# Designing a minibinder against the Spo0A C-terminal domain

The target is the sporulation initiation factor Spo0A C-terminal domain-containing protein from Eubacteriales.

Target sequence: MDAEKYIVTKAMLQLGFTPGYNGFFFLRDAVLTTLRDPETLTLITKLIYAPLAKAYGTTAENIEKSIRKAASAVWNRNGGSEKTIAVLNSEYKYSDARPENRELISLICRFVEQAGETFDTDIRSRV

Starting binder sequence: MTKKERQELINWVAGYVPHANLEKLGDKKKAKAIGAKKRAELKAAPDEEVVKAFKEAKKELLENA

Predicted structure:
Amino acid sequence: MDAEKYIVTKAMLQLGFTPGYNGFFFLRDAVLTTLRDPETLTLITKLIYAPLAKAYGTTAENIEKSIRKAASAVWNRNGGSEKTIAVLNSEYKYSDARPENRELISLICRFVEQAGETFDTDIRSRV
Amino acid sequence: MTKKERQELINWVAGYVPHANLEKLGDKKKAKAIGAKKRAELKAAPDEEVVKAFKEAKKELLENA
Repeated sequence: MDAEKYIVTKAMLQLGFTPGYNGFFFLRDAVLTTLRDPETLTLITKLIYAPLAKAYGTTAENIEKSIRKAASAVWNRNGGSEKTIAVLNSEYKYSDARPENRELISLICRFVEQAGETFDTDIRSRV
Repeated sequence: MTKKERQELINWVAGYVPHANLEKLGDKKKAKAIGAKKRAELKAAPDEEVVKAFKEAKKELLENA
């Protein structure tokens, strides 16, 4: 169903991710999988990377690497999206370093859920 | 538009186009070739064509979500 994919795609664009990196679509699909079944994230290689690798005709290693590269483009960019840095850093308590893929997926899921709450609140407050 | 901004828009479109064509055609080799052709076309195009391609690609990405 398209509604969840739309919401996640929009959120990732707001966070500064772009399709200029192949990992954009892999990360989007990983987030969708996790939103639908959070337990998949506990076995990320078996339950997320391997199925995505099969769907995209590639390897689990390439899925993992591509997501990591997409995240590096966003996280390490000087003058990058302040919104992305603020959201991800506020949720990542151990360092200013880029979170590993599992944690990144979790943080984006949380951002998507918070964005939905903020949007609903804004709509009601304007009525 | 700066050279950096132009290159970012080209990368955006050239990354999206293979994905869109793979979903539609199911042919990875064709999708990659279409993306490479699009990248070359945009590198040679005036700024306004690059901006137009970006706006259309972003609209398609969100509509096909």

The structures and binding outcomes that follow are all computed predictions, with no laboratory measurement behind them.

## The first helix and the C-terminal end

Design 1 makes the binder substitution p.Gly15Ser in helix 1, where the glycine lightly contacts target Pro19, Gly20 and Phe25. By the model's reckoning, the variant is a far weaker binder than its parent, the starting design, which is kept. No reliable bound arrangement emerges. Glycine lets a helix approach another surface very closely, so even serine's small side chain probably lacks room.

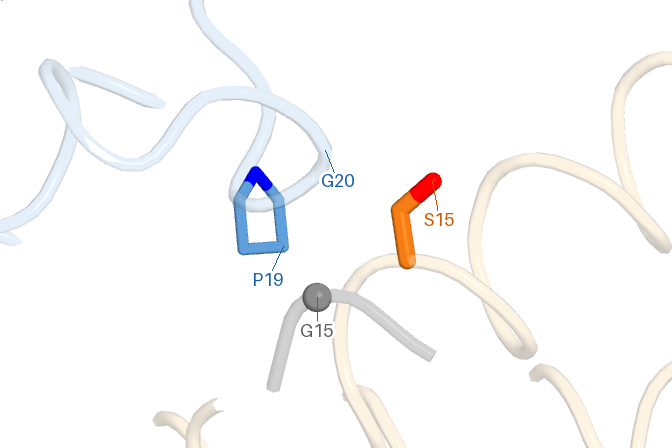
The p.Gly15Ser substitution near target Pro19 and Gly20, with the old side chain gray, the new one orange and target residues blue, as in all close-ups. Only one of the repeated predictions is pictured each time, with dashes for its possible hydrogen bonds; the discussion ignores those that don't recur across predictions.

Design 2 combines p.Asn11Tyr, p.Leu61Ala and p.Ala65Ile. In the parent, Asn11 grazes target Gly20, Leu61 in helix 3 rests against target Thr9, Phe24 and Phe25, and the terminal Ala65 meets target Lys5 and Tyr6. The predicted grip is far looser, so the parent stays. The complex cannot be modelled with confidence. Shortening Leu61 could leave a hydrophobic cavity, although either larger replacement might also clash.

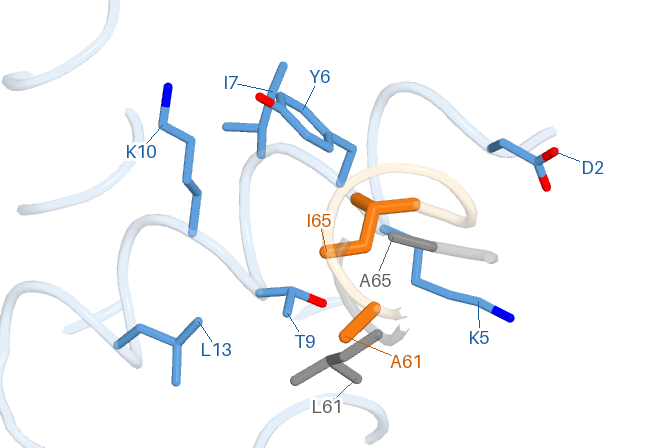
The p.Ala65Ile and p.Leu61Ala substitutions, overlaid on the parent's pose, near target Lys5, Tyr6, Thr9 and Leu13.

Design 3 carries p.His19Val, p.Glu23Gln, p.Lys28Tyr and p.Leu61Trp. Besides Leu61, this alters His19, which lies against target Phe25 and Tyr56; Glu23, which forms a salt bridge with target Arg28; and Lys28 in helix 2, which hydrogen-bonds to the backbone of target Gly57. Binding is predicted to be greatly reduced, and the set is dropped. No dependable pose is found. Tryptophan may be too bulky, but several interactions are disturbed together.

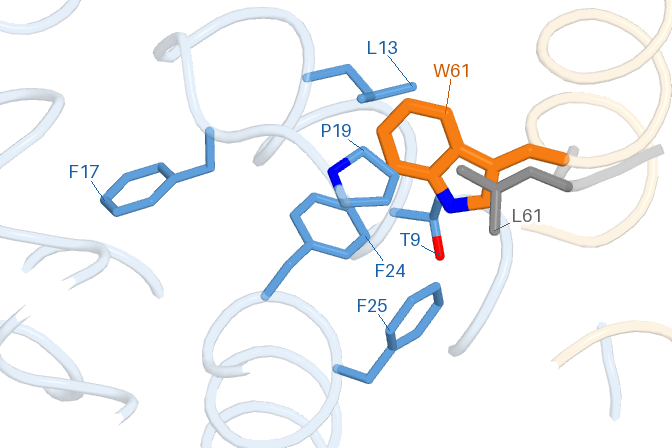
The p.Leu61Trp substitution, overlaid on the parent's pose, among target Thr9, Leu13, Pro19, Phe24 and Phe25.

Design 4 introduces p.Asn11His, p.Leu61Glu and p.Ala65Arg, at the positions facing target Gly20, the Phe24 and Phe25 rings, and Lys5 and Tyr6, respectively. The variant is expected to bind far less tightly than the parent and is discarded. Its placement on the target is uncertain. Burying glutamate against aromatic rings would be costly, and the arginine might be repelled by target Lys5.

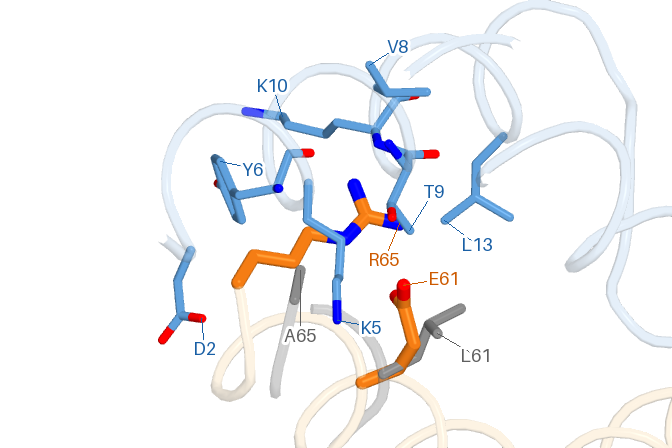
The p.Ala65Arg and p.Leu61Glu substitutions, overlaid on the parent's pose, near target Lys5, Tyr6, Thr9 and Leu13.

Design 5 makes p.Trp12Phe, p.Lys24Gly and p.Ala65Leu. Trp12 covers target Thr18 and Pro19, Lys24 has no persistent partner, and Ala65 adjoins target Lys5 and Tyr6. Benchmarked against the parent, the variant ranks lower for predicted binding and is not kept. Phe12 retains the tryptophan's partners and adds target Leu13, Gly24 brushes target Tyr56, Leu65 shifts to target Thr9, and Leu61 reaches target Pro19. However, the Glu23 salt bridge and Lys28 hydrogen bond disappear. Glycine may loosen the intervening stretch of helix, or the larger terminal residue may displace the binder.

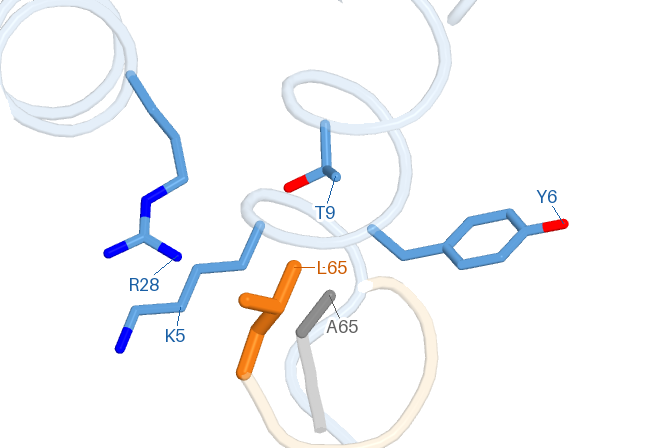
The p.Ala65Leu substitution with target Lys5, Tyr6, Thr9 and Arg28.

## The leucines of helix 3

Design 6 changes only Leu62, which lies against target Tyr6 and Lys10, through p.Leu62Asp. The model rates this a much weaker binder, and the parent stands. No credible complex forms. Although aspartate could in principle pair with lysine, the leucine probably uses the hydrocarbon part of that side chain and the tyrosine ring, surfaces that a short carboxylate covers poorly.

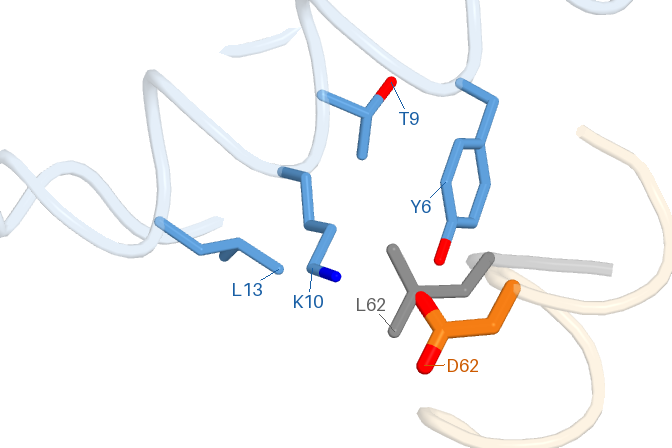
The p.Leu62Asp substitution, overlaid on the parent's pose, beside target Tyr6, Thr9, Lys10 and Leu13.

Design 7 applies p.Leu61Arg alone, replacing the leucine that meets target Thr9, Phe24 and Phe25. The computed grip is far looser, and arginine is rejected. The binder has no well-defined position. This single substitution isolates the importance of position 61, where a largely nonpolar site probably cannot accommodate a long, charged side chain.

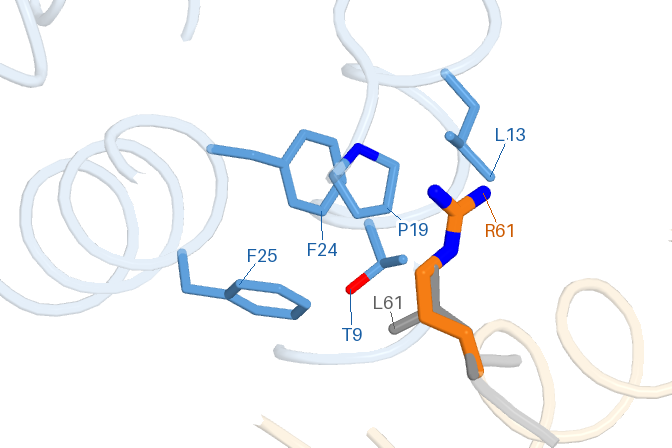
The p.Leu61Arg substitution, overlaid on the parent's pose, among target Thr9, Leu13, Pro19, Phe24 and Phe25.

Design 8 joins p.Tyr16Leu, p.Leu61Val and p.Ala65Ser. Tyr16 leans on target Pro19, while the other two residues contact the target's first helix and, for Leu61, its phenylalanine pair. Binding is presumably much reduced, leaving the parent in place. The modelled pose is again unreliable. Valine is hydrophobic but shorter and less favorable in helices than leucine, so shape may matter too, though the accompanying substitutions could contribute.

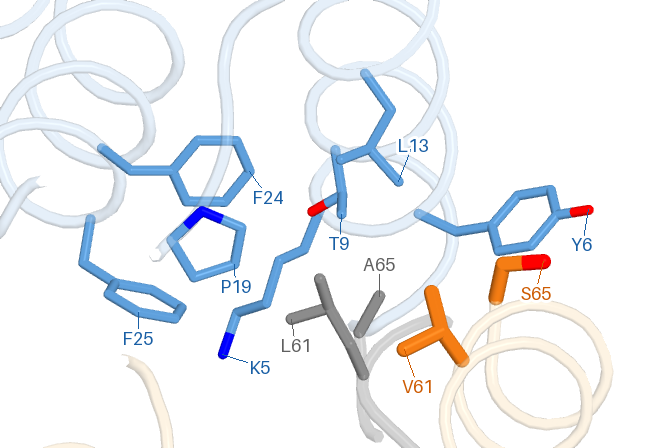
The p.Leu61Val and p.Ala65Ser substitutions, overlaid on the parent's pose, near target Lys5, Tyr6, Thr9, Phe24 and Phe25.

## The surfaces around target Tyr56 and Pro19

Design 9 makes p.Leu22Phe in helix 1, where the leucine has no lasting contact with the target. Taken alone, this substitution is predicted to tighten binding, and the variant becomes the parent. Phe22 settles against target Tyr56. Its longer, flat side chain probably reaches an aromatic surface that leucine leaves uncovered.

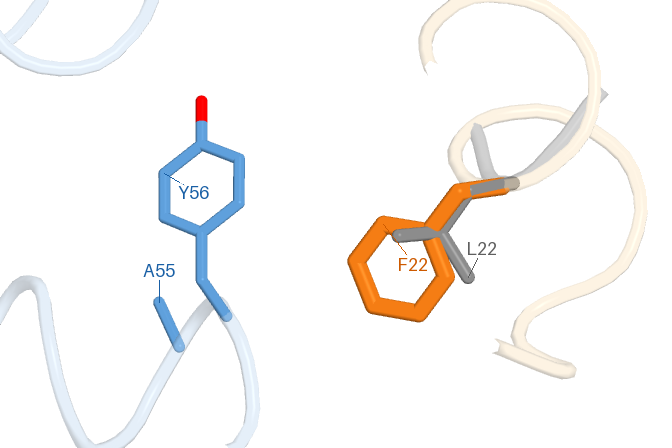
The p.Leu22Phe substitution beside target Ala55 and Tyr56.

Design 10 combines p.Trp12Val, p.Lys28Arg and p.Leu62Val. The original residues contact target Thr18 and Pro19, the Gly57 backbone, and Tyr6 and Lys10, respectively. The variant ranks far below its parent for predicted binding and is set aside. No trustworthy pose remains. The two valines plausibly remove too much hydrophobic surface, but their effects cannot be separated from the arginine's.

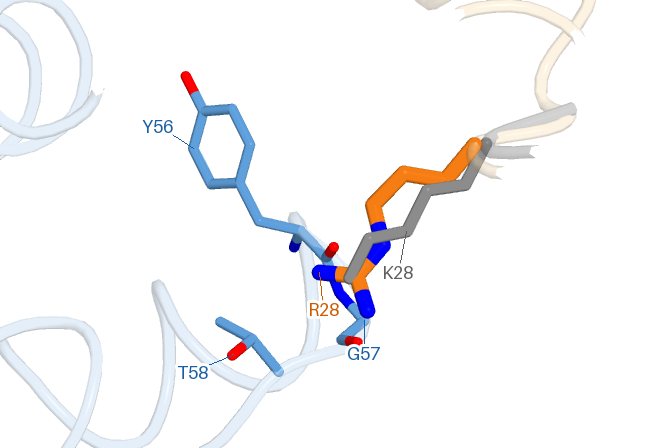
The p.Lys28Arg substitution, overlaid on the parent's pose, near target Tyr56, Gly57 and Thr58.

Design 11 carries p.Trp12Phe, p.Glu23Gln and p.Val51Ala. Trp12 covers target Thr18 and Pro19, Glu23 in this parent forms salt bridges with target Lys5 and Arg28, and Val51 in helix 3 makes no regular target contact. By the model's reckoning, this is a stronger binder, and all three substitutions are carried forward.

Phe12 lies against target Leu13 and Pro19, Leu61 also reaches Pro19, Gln23 merely grazes target Tyr56, and Ala51 stays out of contact. The smaller ring may let the hydrophobic surfaces fit together better, and the salt bridges appear dispensable here. Yet p.Trp12Phe also occurs in the unsuccessful design 5, and it is never tested by itself.

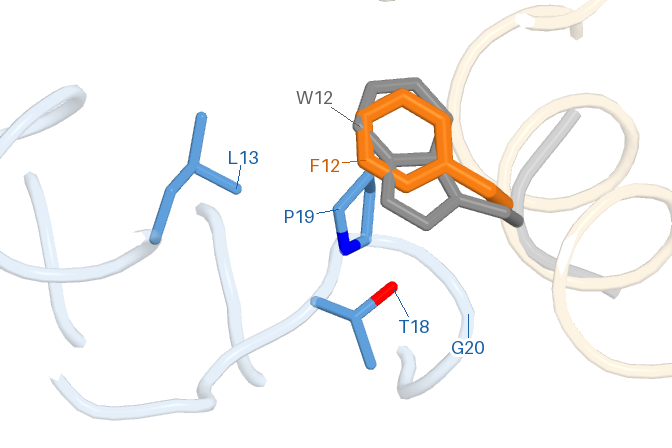
The p.Trp12Phe substitution with target Leu13, Thr18, Pro19 and Gly20.

Design 12 introduces p.Glu8Arg, p.Phe12Met and p.Leu62Ile. Glu8 has no consistent target partner, Phe12 meets target Leu13 and Pro19, and Leu62 now spans target Tyr6, Thr9, Lys10 and Leu13. The predicted grip is far looser, so design 11 remains the parent. The model cannot place the binder securely. Flexible methionine and beta-branched isoleucine may preserve hydrophobicity without preserving fit, though the charge reversal could also matter.

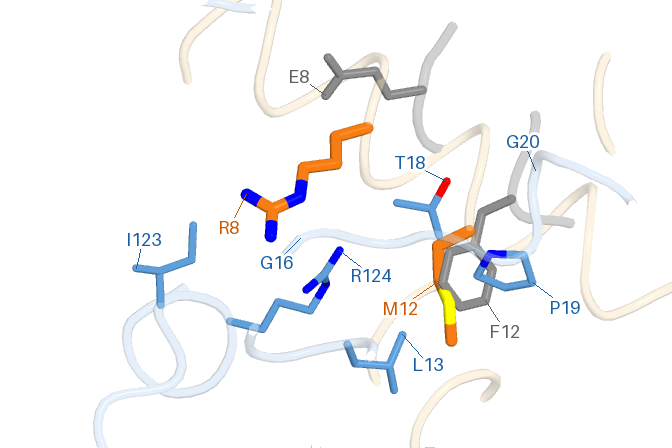
The p.Phe12Met and p.Glu8Arg substitutions near target Leu13, Thr18, Pro19, Gly20, Ile123 and Arg124.

Design 13 makes p.His19Ala, p.Phe22Asp and p.Gln23Ala. All three original residues touch target Tyr56, Gln23 only lightly, and His19 also meets target Phe25. With these applied, modelled binding is sharply reduced, and none is kept. Ala19 retains only Phe25, Asp22 and Ala23 have no stable contacts, and binder Lys28 loses its hydrogen bond. Uncovering the tyrosine probably releases this whole side of the interface.

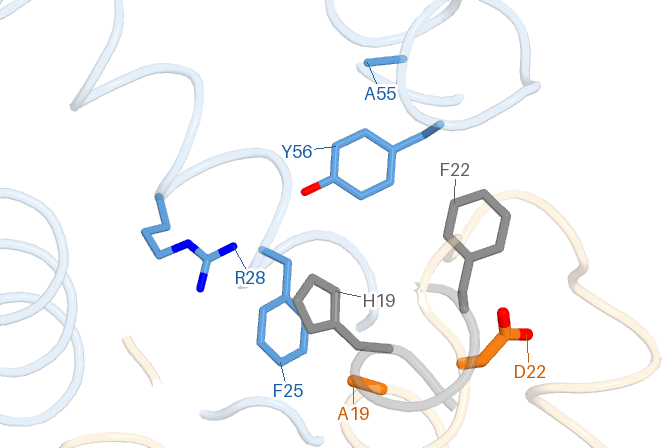
The p.His19Ala and p.Phe22Asp substitutions near target Phe25, Arg28, Ala55 and Tyr56.

Design 14 combines p.Lys4Arg, p.Phe22Val, p.Lys28Arg and p.Leu62Ile. Lys4 has no target partner, Phe22 meets target Tyr56, Lys28 bonds to target Gly57, and Leu62 lies along the target's first helix. The variant is expected to bind much less tightly, and the parent is retained.

Arg4 makes no contact, Val22 and His19 both lose target Tyr56, and Ile62 loses target Thr9. Arg28 of the binder instead lies against Tyr56 and hydrogen-bonds to its backbone, while Phe12 gains target Thr18. These additions apparently fail to replace the lost packing.

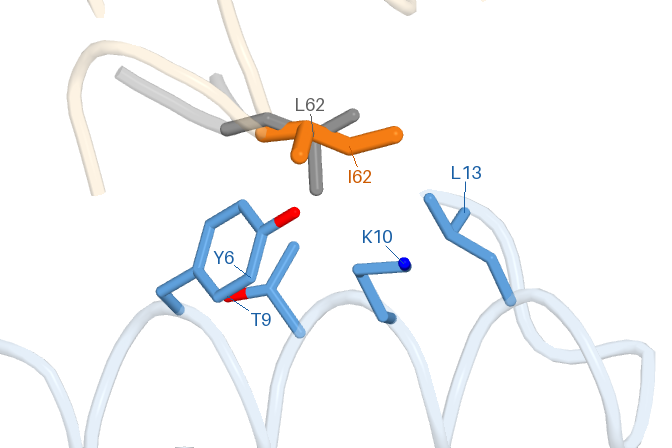
The p.Leu62Ile substitution beside target Tyr6, Thr9, Lys10 and Leu13.

## The rim and its neighboring contacts

Design 15 carries p.Gln7Asn, p.Asn11Ala, p.Pro18Glu and p.Lys58Glu. Binder Gln7 and Pro18 make no sustained target contact, Asn11 skims target Pro19 and Gly20, and Lys58 brushes target Leu13. Benchmarked against the parent, the variant ranks higher for predicted binding and replaces it. Ala11 keeps the same light contacts, and the other new residues have none, so contacts do not explain the gain. Replacing proline and asparagine with helix-favoring residues may stabilize helix 1, but no individual substitution can be credited.

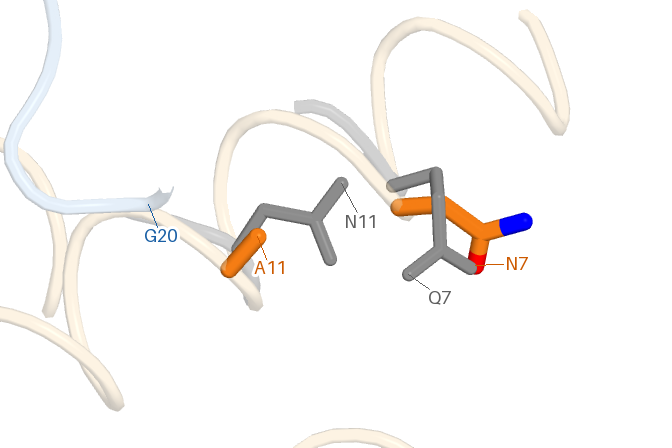
The p.Asn11Ala and p.Gln7Asn substitutions with target Gly20.

Design 16 applies p.Tyr16Thr to the residue leaning on target Pro19. The model rates the variant about as good a binder as its parent, which is kept. Thr16 only skims target Pro19 and Phe25, suggesting that the tyrosine's closer contact contributes little.

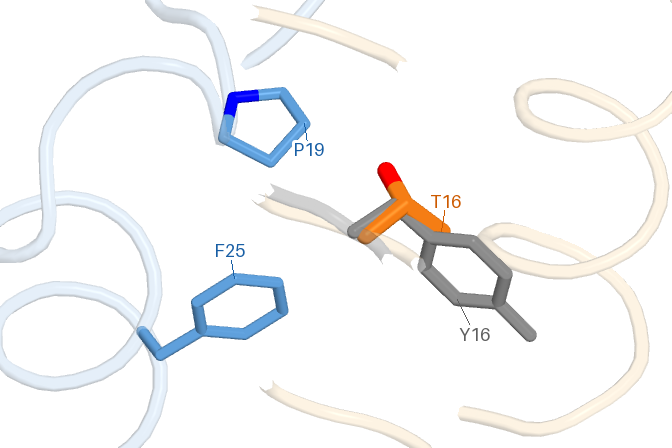
The p.Tyr16Thr substitution near target Pro19 and Phe25.

Design 17 makes p.Glu63Ser in helix 3, where the glutamate grazes target Met1. The predicted grip is essentially no tighter or looser, and the parent is unchanged. Ser63 has no enduring target contact. A glancing interaction with a chain terminus is probably worth little.

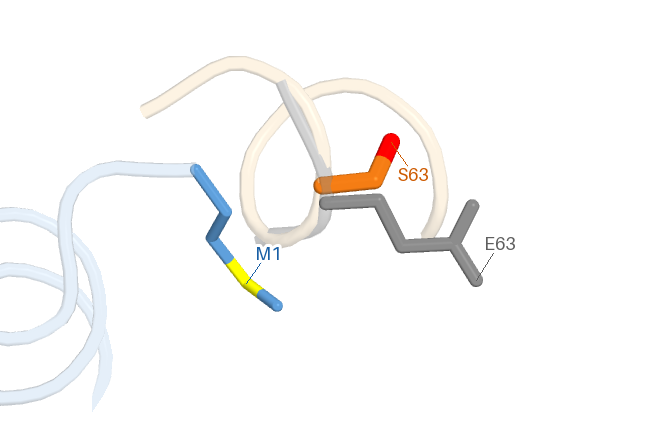
The p.Glu63Ser substitution near target Met1.

Design 18 joins p.Ala11Gly, p.Phe22Leu and p.Leu61Ser. Ala11 skims target Pro19 and Gly20, Phe22 meets target Tyr56, and Leu61 nestles among target Thr9, Leu13, Pro19, Phe24 and Phe25. Binding is presumably greatly reduced, and the set is rejected. No convincing complex is obtained. Undoing the gain of design 9 while putting a small polar residue into the hydrophobic site is a likely cause, and glycine may also weaken helix 1.

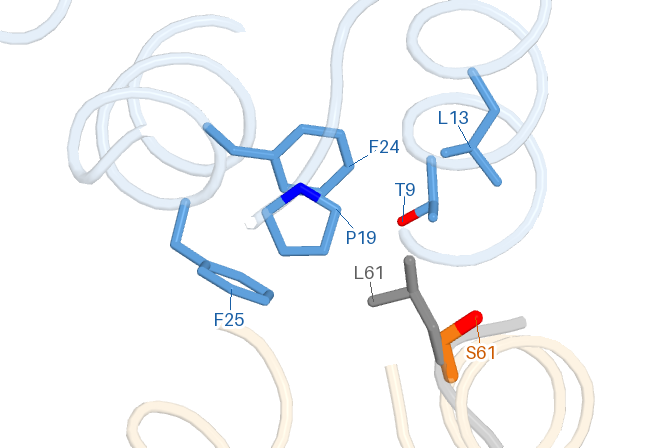
The p.Leu61Ser substitution, overlaid on the parent's pose, among target Thr9, Leu13, Pro19, Phe24 and Phe25.

## The complete interface

Design 15 is the best overall, with a confidently modelled interface and far better predicted binding than the starting design. It carries p.Gln7Asn, p.Asn11Ala, p.Trp12Phe, p.Pro18Glu, p.Leu22Phe, p.Glu23Gln, p.Val51Ala and p.Lys58Glu.

Final binder sequence: MTKKERNELIAFVAGYVEHANFQKLGDKKKAKAIGAKKRAELKAAPDEEVAKAFKEAEKELLENA

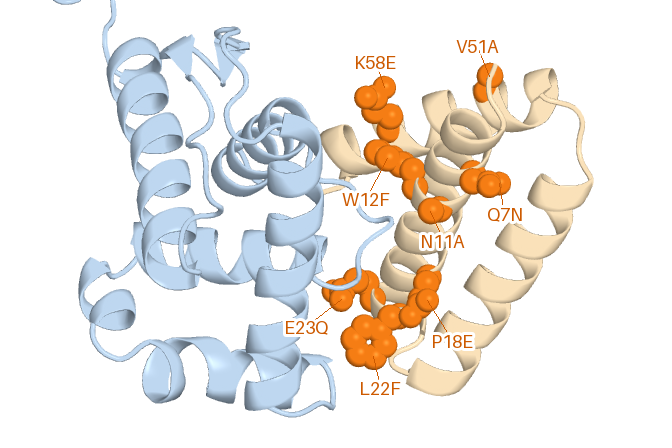
The whole final complex, with the target pale blue, the binder pale orange and side chains that differ from the start shown as orange spheres.

The predictions favor closely fitted hydrophobic side chains on this target. Binder Leu61 fills the site formed by target Thr9, Leu13, Pro19, Phe24 and Phe25, while binder Leu62 covers target Tyr6, Thr9, Lys10 and Leu13. Charge is strongly disfavored in the single substitutions at these positions. Every other replacement there also belongs to a poorer design, although always alongside further changes.

On helix 1, the predictions favor an aromatic ring at position 12 over target Leu13, Thr18 and Pro19, glycine at 15, and phenylalanine at 22 against target Tyr56. The best design also keeps His19 against target Phe25 and Tyr56, Lys28 bonded to the target Gly57 backbone, and a small Ala65 beside target Lys5, though none is tested singly. Binder positions 16 and 63 tolerate smaller polar residues, and a salt bridge from position 23 appears optional. What the predictions warn against is crowding Gly15, charging or reshaping the two leucines, and stripping the aromatic cover from target Tyr56.